# A nanobody against a putative DNA packaging protein

The target is a putative DNA packaging protein, or possibly one domain of it. The site combines a helical surface, bearing aromatic, aliphatic and acidic side chains, with a polar, charged loop.

Target sequence: MADILTLEEAKNYLRIDYNEDDTLLQSLMIAAIDYLRDAINDFDKKVTKEKFIKRAKILACVLVQDWYDNREQKESKDLSYTARSLLTQLQVGDNFE

Starting nanobody sequence: QVQLVESGGGLVQAEGSLRLSCLVSGDTFRGAEMGWYRQAPGKQREFVARIIGDDVTFYADSVRGRFTISKDNSKKTLYLQMGSLQPEDTAVYYCRLLFLDSYWGQGTQVTVSS

Predicted complex (target, then binder):
Amino acid sequence: MADILTLEEAKNYLRIDYNEDDTLLQSLMIAAIDYLRDAINDFDKKVTKEKFIKRAKILACVLVQDWYDNREQKESKDLSYTARSLLTQLQVGDNFE
Amino acid sequence: QVQLVESGGGLVQAEGSLRLSCLVSGDTFRGAEMGWYRQAPGKQREFVARIIGDDVTFYADSVRGRFTISKDNSKKTLYLQMGSLQPEDTAVYYCRLLFLDSYWGQGTQVTVSS
């Protein structure tokens, strides 16, 4: 479960090459996985499938990036169309084998 | 379907305390971003505090150190502990849950008398 997305992977996706926010990023990564678990039926079963993990990893990175990039803003904005599309694919995809 | 119900507002003297609650109905809670916003008469709604996941919190400068946002996943309840209240904190306080879309509660009135 916690191994779906590593800190190194998240930092590479966000193009972060410093360590000052590592603790924050790790907390956001945990929140992203919790988000996916709430949003996707049978998440814990599906994460055993390599095709699912690959897409879930991307969506988790999108969530972390949105939260991280907007951390200083006074008001959060709705998630992007891309994030919504990825989530839908993970929710309805039956062919993750 | 997500519904939010705020409670705990009321009239309080300056320097007093209140705890607001926001009960969430639906299956989405633990991973959602949640927050508190407020709107005073004649002003635009403003950010107060938000929490992402279990422990990533952010506060408006005007409330930092006085307000604490928290949540109880087992009760699906978001809290705002408000201390050292001042008349300028008078507003309708709204709970927000962001899970792709924004969901808002109906608001609860907080009035701080001098």
């Amino acid at each position: 479960m916690a191994d779906i997305l590593t800190l190194e992977e998240a930092k590479n996706y966000l193009r972060i090459d410093y360590n000052e926010d590592d603790t924050l990023l790790q907390s956001l990564m945990i929140a992203a996985i919790d988000y996916l678990r709430d949003a996707i039926n049978d998440f814990d079963k599906k994460v055993t499938k390599e095709k699912f993990i690959k897409r879930a990893k991307i969506l988790a990175c999108v969530l972390v990036q949105d939260w991280y990039d907007n951390r200083e803003q006074k008001e959060s904005k709705d998630l992007s169309y891309t994030a919504r599309s990825l989530l839908t694919q993970l929710q309805v995809g039956d062919n993750f084998e | 379907q997500v519904q939010l119900v705020e409670s705990g507002g009321g009239l309080v003297q300056a320097e007093g305390s209140l705890r607001l609650s926001c009960l969430v109905s639906g299956d989405t809670f633990r991973g959602a971003e949640m927050g508190w916003y407020r709107q005073a008469p004649g002003k635009q709604r403003e950010f107060v505090a938000r929490i992402i996941g279990d422990d990533v919190t952010f506060y408006a400068d005007s409330v930092r150190g006085r307000f604490t946002i928290s949540k109880d996943n087992s009760k699906k309840t978001l809290y705002l502990q408000m201390g050292s209240l001042q008349p300028e904190d008078t507003a309708v306080y709204y709970c927000r849950l962001l899970f792709l879309d924004s969901y808002w509660g109906q608001g609860t009135q907080v009035t701080v008398s001098s």

All structures and outcomes here are computed, and real binding may differ. Numbering is sequential along each chain, without an antibody numbering scheme. Mutations are always in the nanobody, and each mutant is made from and compared with the reference, the best design so far.

1. With G31H in CDR1, R50Q in CDR2 and L100R in CDR3, predicted affinity is about the same. His31 lies against target Asp34 and Asp38, replacing glycine's backbone hydrogen bond to Asp38 with one of its own. Gln50 bonds to target Lys74 instead of Asn70, Arg71 and Ser76. Arg100 reaches target Gln91 but drops the backbone bonds to Tyr35 and Arg84. Gains and losses may cancel, and the starting design remains the reference.

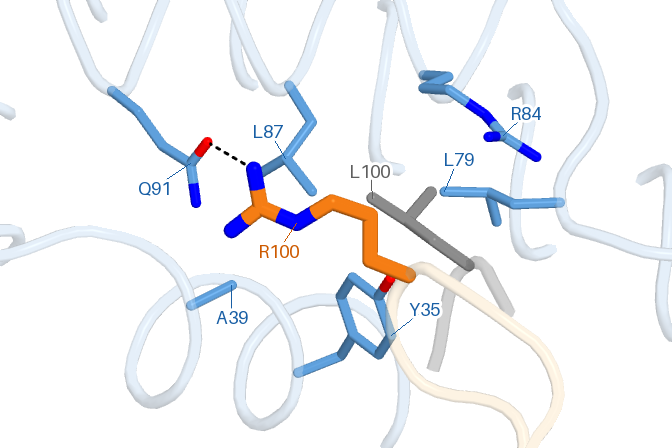
L100R near target Tyr35, Arg84, Leu87 and Gln91, with the old side chain gray, the new one orange and target residues blue. Here and below, any dashes link polar atoms that lie close in one sampled model; the description keeps to bonds found in a majority of the models.

2. The CDR3 pair R96N and F99I is predicted to bind worse. Arg96's salt bridge with target Asp78 gives way to a hydrogen bond from Asn96 to target Ser76. Phe99 spans target Tyr35, Asp38 and Ala39, whereas the smaller isoleucine meets only Tyr35. Either loss could be responsible.

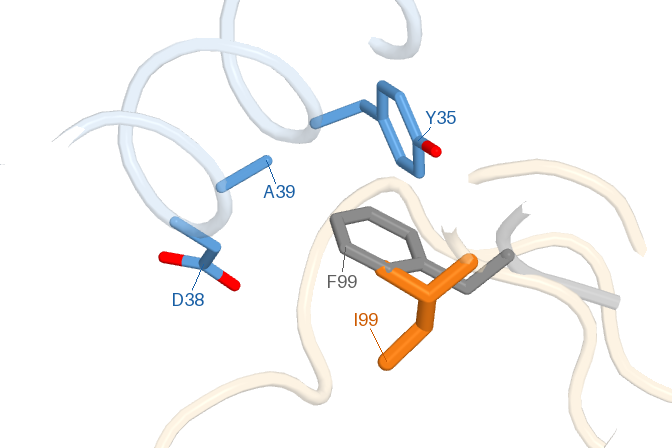
F99I beside target Tyr35, Asp38 and Ala39.

3. A32G and E33D in CDR1, with L100G in CDR3, leave predicted affinity essentially unchanged. Position 32 has no lasting contact either way, and Asp33 preserves the hydrogen bond to target Ser76. Gly100 gives up packing against target Leu87 but retains the backbone bonds to Tyr35 and Arg84, suggesting that the main chain matters most here. The reference stays.

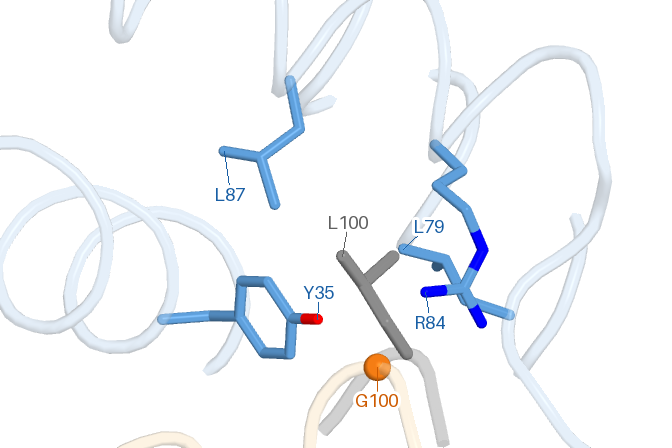
L100G among target Tyr35, Arg84 and Leu87.

4. F29I and E33Y in CDR1, with S102T in CDR3, are predicted to bind about as well as the reference. The backbone bonds from nanobody positions 29 to 31 to target Asp38 disappear, but nanobody Arg30 forms a salt bridge with it. Tyr33 trades a hydrogen bond for packing against target Trp67 and Ser76, while Thr102 keeps the bond to target Asp78. These apparently even exchanges are not retained.

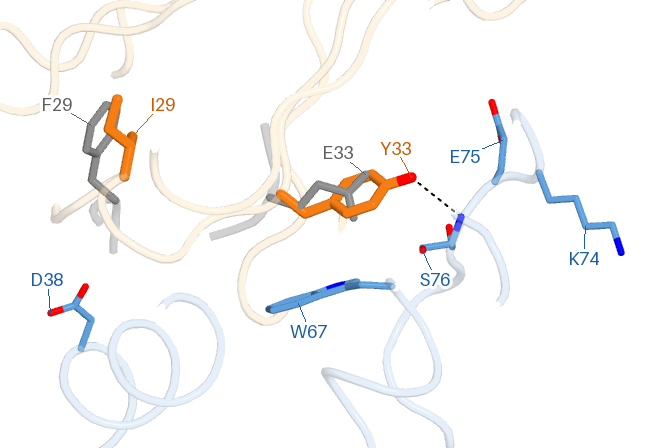
E33Y and F29I with target Asp38, Trp67 and Ser76.

5. With G31S in CDR1 and L98N in CDR3, predicted affinity rises. Where glycine offers only a backbone bond, Ser31 fits against target Asp34 and Asp38 and hydrogen-bonds to the latter. A small hydroxyl suits these carboxylates, although histidine makes similar contacts in mutant 1 without a net gain. Position 98 only grazes the target before and after, yet may share the credit. This mutant becomes the reference.

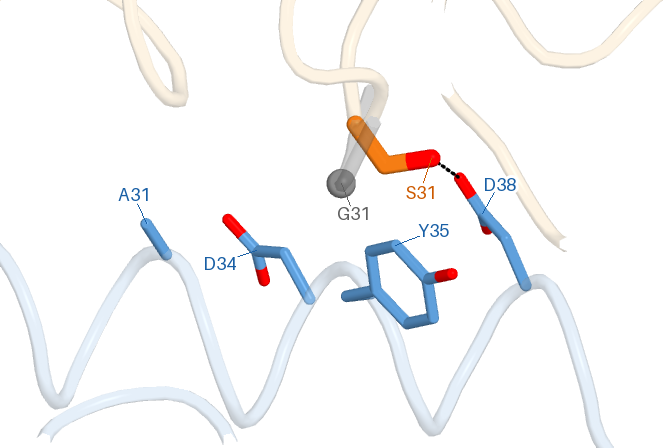
G31S beside target Asp34, Tyr35 and Asp38.

6. Combining S31R in CDR1 with F58N in CDR2 gives a mutant predicted to bind worse. Despite its complementary charge, Arg31 merely brushes target Asp34 and Asp38, and serine's hydrogen bond is gone. Asn58 gains a bond to the backbone of target Arg71 but loses the ring's contact with Leu24. Close fit may count for more than charge at 31, though lost nonpolar packing could also explain the decline.

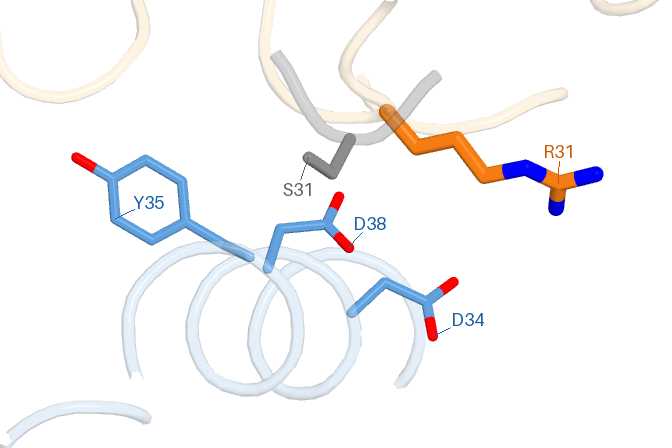
S31R beside target Asp34, Tyr35 and Asp38.

7. With F99L and D101K in CDR3, predicted affinity falls sharply. Leu99 holds target Tyr35 but no longer covers Asp38 and Ala39. Lys101 finds no steady partner, whereas aspartate forms a salt bridge with target Arg84. Reduced packing and a positive charge near that arginine are both plausible causes.

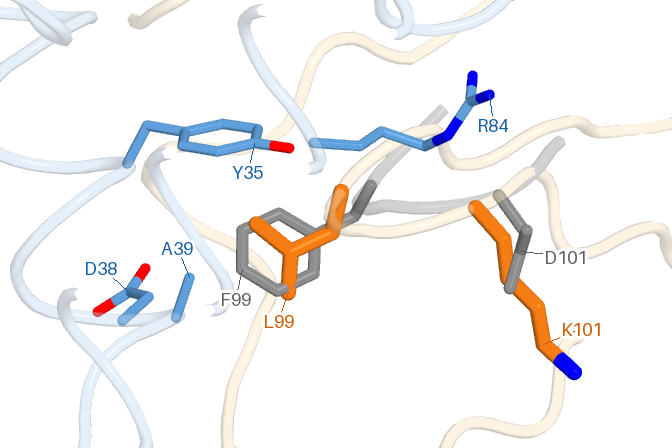
F99L and D101K with target Tyr35, Asp38, Ala39 and Arg84.

8. D55S in CDR2, with D101G and S102L in CDR3, is predicted to bind better. Position 55 makes no stable contact in either form. Gly101 exchanges the salt bridge with target Arg84 for a backbone bond to Asp78, and Leu102 replaces serine's hydrogen bond with packing against target Lys77 and Asp78. The salt bridge thus appears dispensable when CDR3 can rest on the target loop. All three mutations enter the reference.

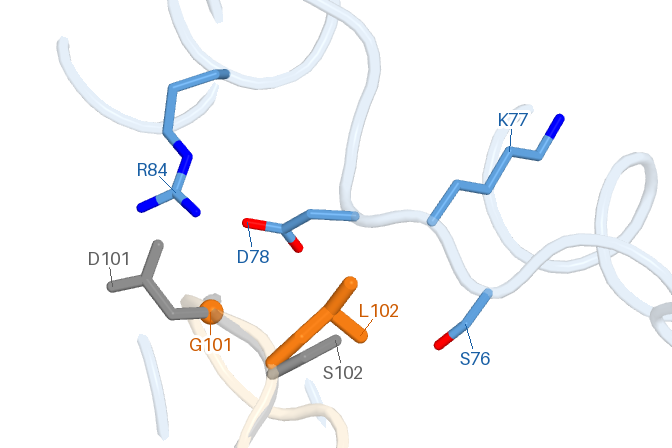
S102L and D101G with target Lys77, Asp78 and Arg84.

9. On adding E33D in CDR1 and L102Y in CDR3, predicted affinity rises. Asp33, like the glutamate before it, only skims target Trp67 and Gln73. Tyr102 shifts leucine's packing toward target Ser76 and Lys77 and hydrogen-bonds to the Lys77 backbone, although the loop bonds from nanobody Asn98 and Gly101 lapse. Tyrosine, offering both a flat surface and a hydroxyl, is the likelier contributor, but is not tested alone. This mutant is the new reference.

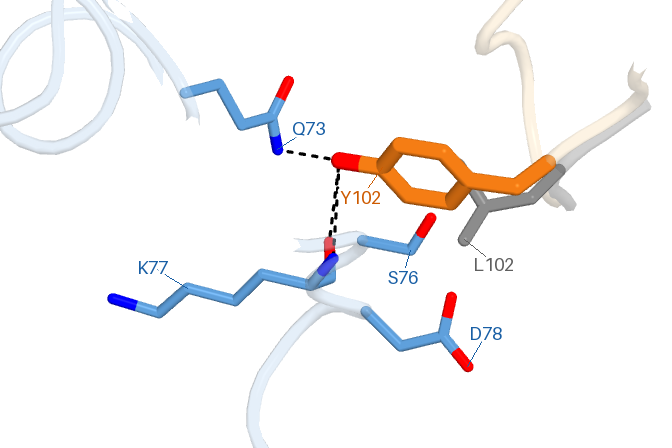
L102Y against target Ser76, Lys77 and Asp78.

10. S31G in CDR1 and Y102S in CDR3 restore two starting residues, and the mutant is predicted to bind far worse. Gly31 loses the close fit and hydrogen bond at target Asp38, while Ser102 leaves target Ser76 and Lys77 and scarcely reaches Asp78. The nanobody shifts, breaking the salt bridge between its Arg30 and target Asp34. Together, the two replaced side chains seem to fix its position.

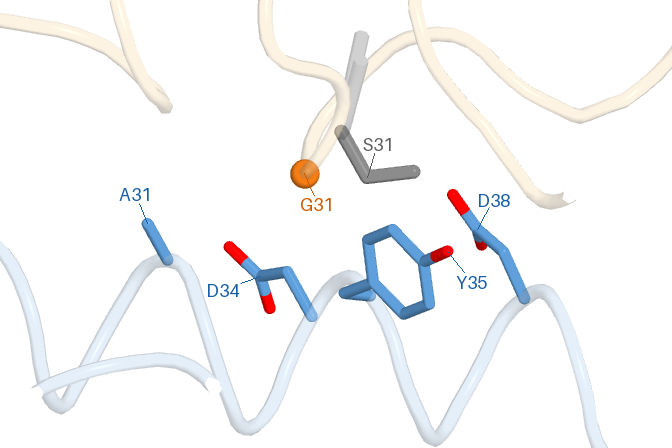
S31G beside target Ala31, Asp34, Tyr35 and Asp38.

11. With R96N and F99V in CDR3, predicted affinity falls steeply. Arg96 hydrogen-bonds to target Gln73 in the reference, whereas Asn96 turns to Ser76. Val99 retains only target Tyr35 of phenylalanine's partners, and nanobody Tyr37 and Arg50 lose bonds to the target loop's backbone. The pattern echoes mutant 2, again without separating the two positions.

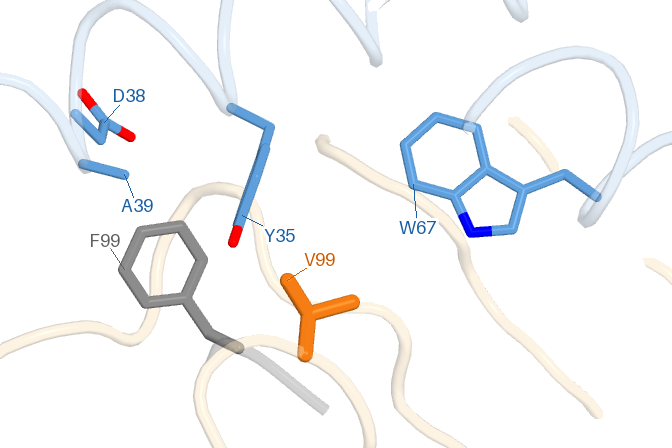
F99V beside target Tyr35, Asp38 and Ala39.

12. The reversions S55D in CDR2 and N98L and Y102S in CDR3 are predicted to bind much worse. Asp55 comes just within reach of target Ser27. Leu98, unlike the largely unengaged asparagine, lies on target Ser76, Lys77 and Asp78, but Ser102 forfeits tyrosine's packing and hydrogen bond. The binding orientation changes, as in mutant 10, which points to the shared loss of Tyr102 as a probable cause.

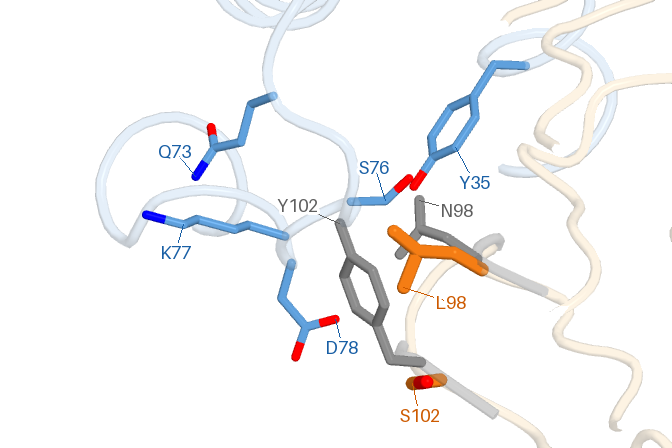
Y102S and N98L with target Ser76, Lys77 and Asp78.

13. With F99P and L100W in CDR3, predicted affinity falls a long way. Pro99 touches target Tyr35 and Leu63 but abandons Asp38 and Ala39. Trp100 reaches a hydrophobic cluster of target Leu59, Leu63, Leu79 and Leu87, while the backbone bond to Tyr35 is lost. Nanobody Tyr37 and Arg50 also lose bonds to the target loop. The extra nonpolar contact may come at the cost of distorting the rest of the interface.

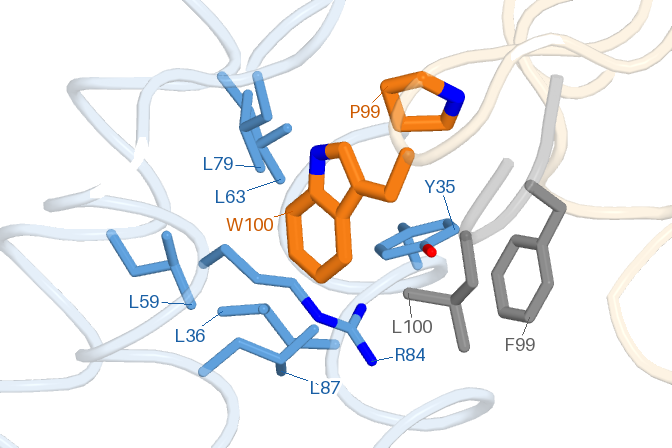
L100W and F99P with target Tyr35, Leu59, Leu63, Leu79 and Leu87.

14. I52R and F58Y in CDR2, with Y102F in CDR3, yield a mutant predicted to bind far worse. The model cannot place it reliably, so its contacts are unknown. In the reference, Ile52 rests on target Trp67, Phe58 on Leu24 and Arg71, and Tyr102 bonds to the Lys77 backbone. A long, charged arginine may suit the nonpolar patch poorly, but adding a hydroxyl at 58 or removing one at 102 could also matter.

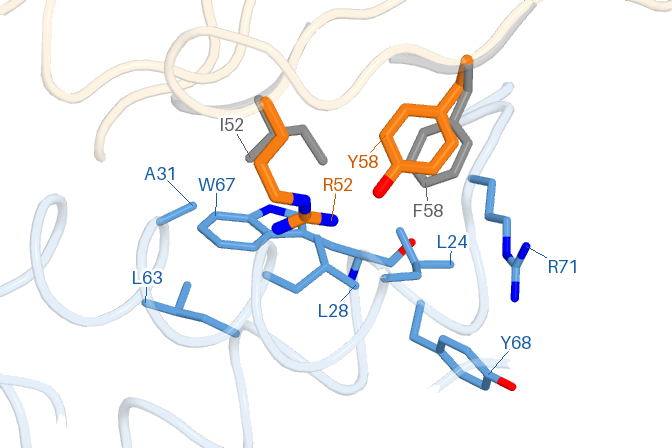
F58Y and I52R, laid onto the reference pose, near target Leu24, Leu28, Trp67 and Arg71.

15. For F58W in CDR2 with Y102R in CDR3, predicted affinity falls. Trp58 stays against target Arg71 but loses Leu24, as asparagine does in mutant 6. Arg102 packs against target Ser76 and forms hydrogen bonds with Ser76 and Asp78, but leaves Lys77. These new polar links apparently do not make up for the contacts given up at the two positions.

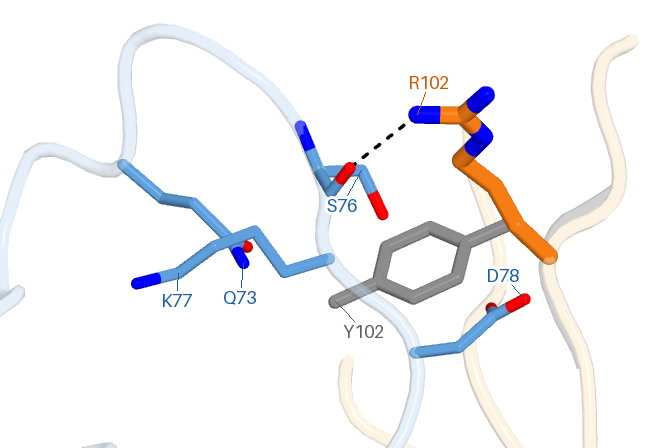
Y102R beside target Ser76, Lys77 and Asp78.

16. The CDR1 pair S31D and D33N is predicted to bind much worse. No dependable arrangement of the complex emerges. Asp31 would put a negative charge where serine nestles against target Asp34 and Asp38, making repulsion a reasonable inference. Asp33 has only marginal contact with target Trp67 and Gln73, though an effect of neutralizing it cannot be excluded.

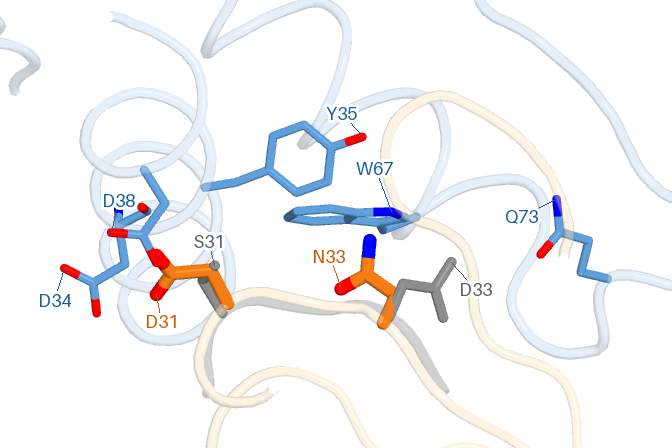
S31D and D33N, laid onto the reference pose, near target Asp34, Asp38, Trp67 and Gln73.

17. With S31W in CDR1 and Y102W in CDR3, predicted affinity falls markedly. Trp31 makes only glancing contact with target Asp34 and Asp38, losing serine's hydrogen bond, and nanobody Arg30 loses its salt bridge to Asp34. Trp102 still covers target Ser76 and Lys77 but lacks tyrosine's bond to the backbone. At both positions, bulk seems a poor substitute for a well-placed hydroxyl.

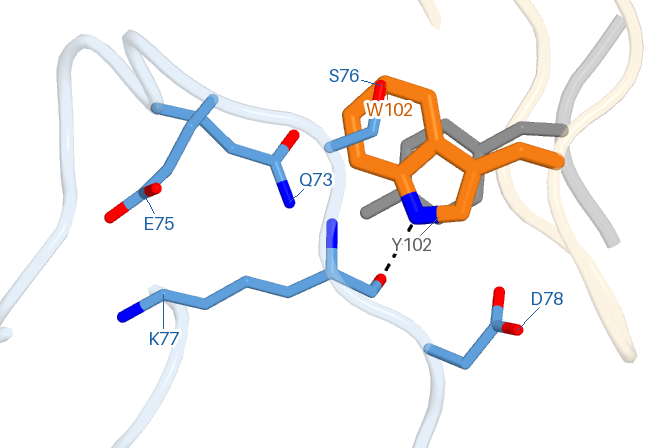
Y102W beside target Ser76, Lys77 and Asp78.

The best design is mutant 9, which carries G31S, E33D, D55S, L98N, D101G and S102Y relative to the start. It is predicted to bind far better than the starting nanobody, and its interface is modelled with confidence.

Final nanobody sequence: QVQLVESGGGLVQAEGSLRLSCLVSGDTFRSADMGWYRQAPGKQREFVARIIGDSVTFYADSVRGRFTISKDNSKKTLYLQMGSLQPEDTAVYYCRLNFLGYYWGQGTQVTVSS

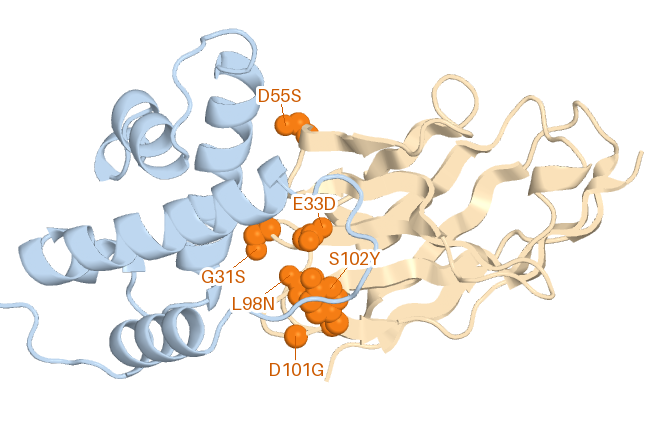
The whole final complex, with the target pale blue, the nanobody pale orange and the side chains that differ from the start as orange spheres.

The predictions favor a binder that holds the helical surface and the loop together, although the mutations come in groups and individual roles remain inferences. On the helices, they favor a small hydrogen-bond donor at nanobody position 31, facing target Asp34 and Asp38, with Arg30 pairing alongside. Phenylalanine at 99 covers target Tyr35, Asp38 and Ala39, while position 100 contributes a backbone bond to Tyr35. In CDR2, nonpolar Ile52, Val56 and Phe58 meet target Trp67, Leu28 and Leu24, respectively.

On the loop, the predictions favor tyrosine at nanobody position 102, for packing and a hydrogen bond at target Lys77, with glycine before it. Nanobody Arg50 and Arg96 supply long hydrogen-bond donors to target Gln73, supported by framework Tyr37 and Phe47 against the same loop. The changes to avoid are acidic or very large residues at 31, smaller side chains at 99, replacing Phe58 or Tyr102 and, more tentatively, positive charge at 52 or 101. Added contacts are not favored when they displace those already holding the two surfaces.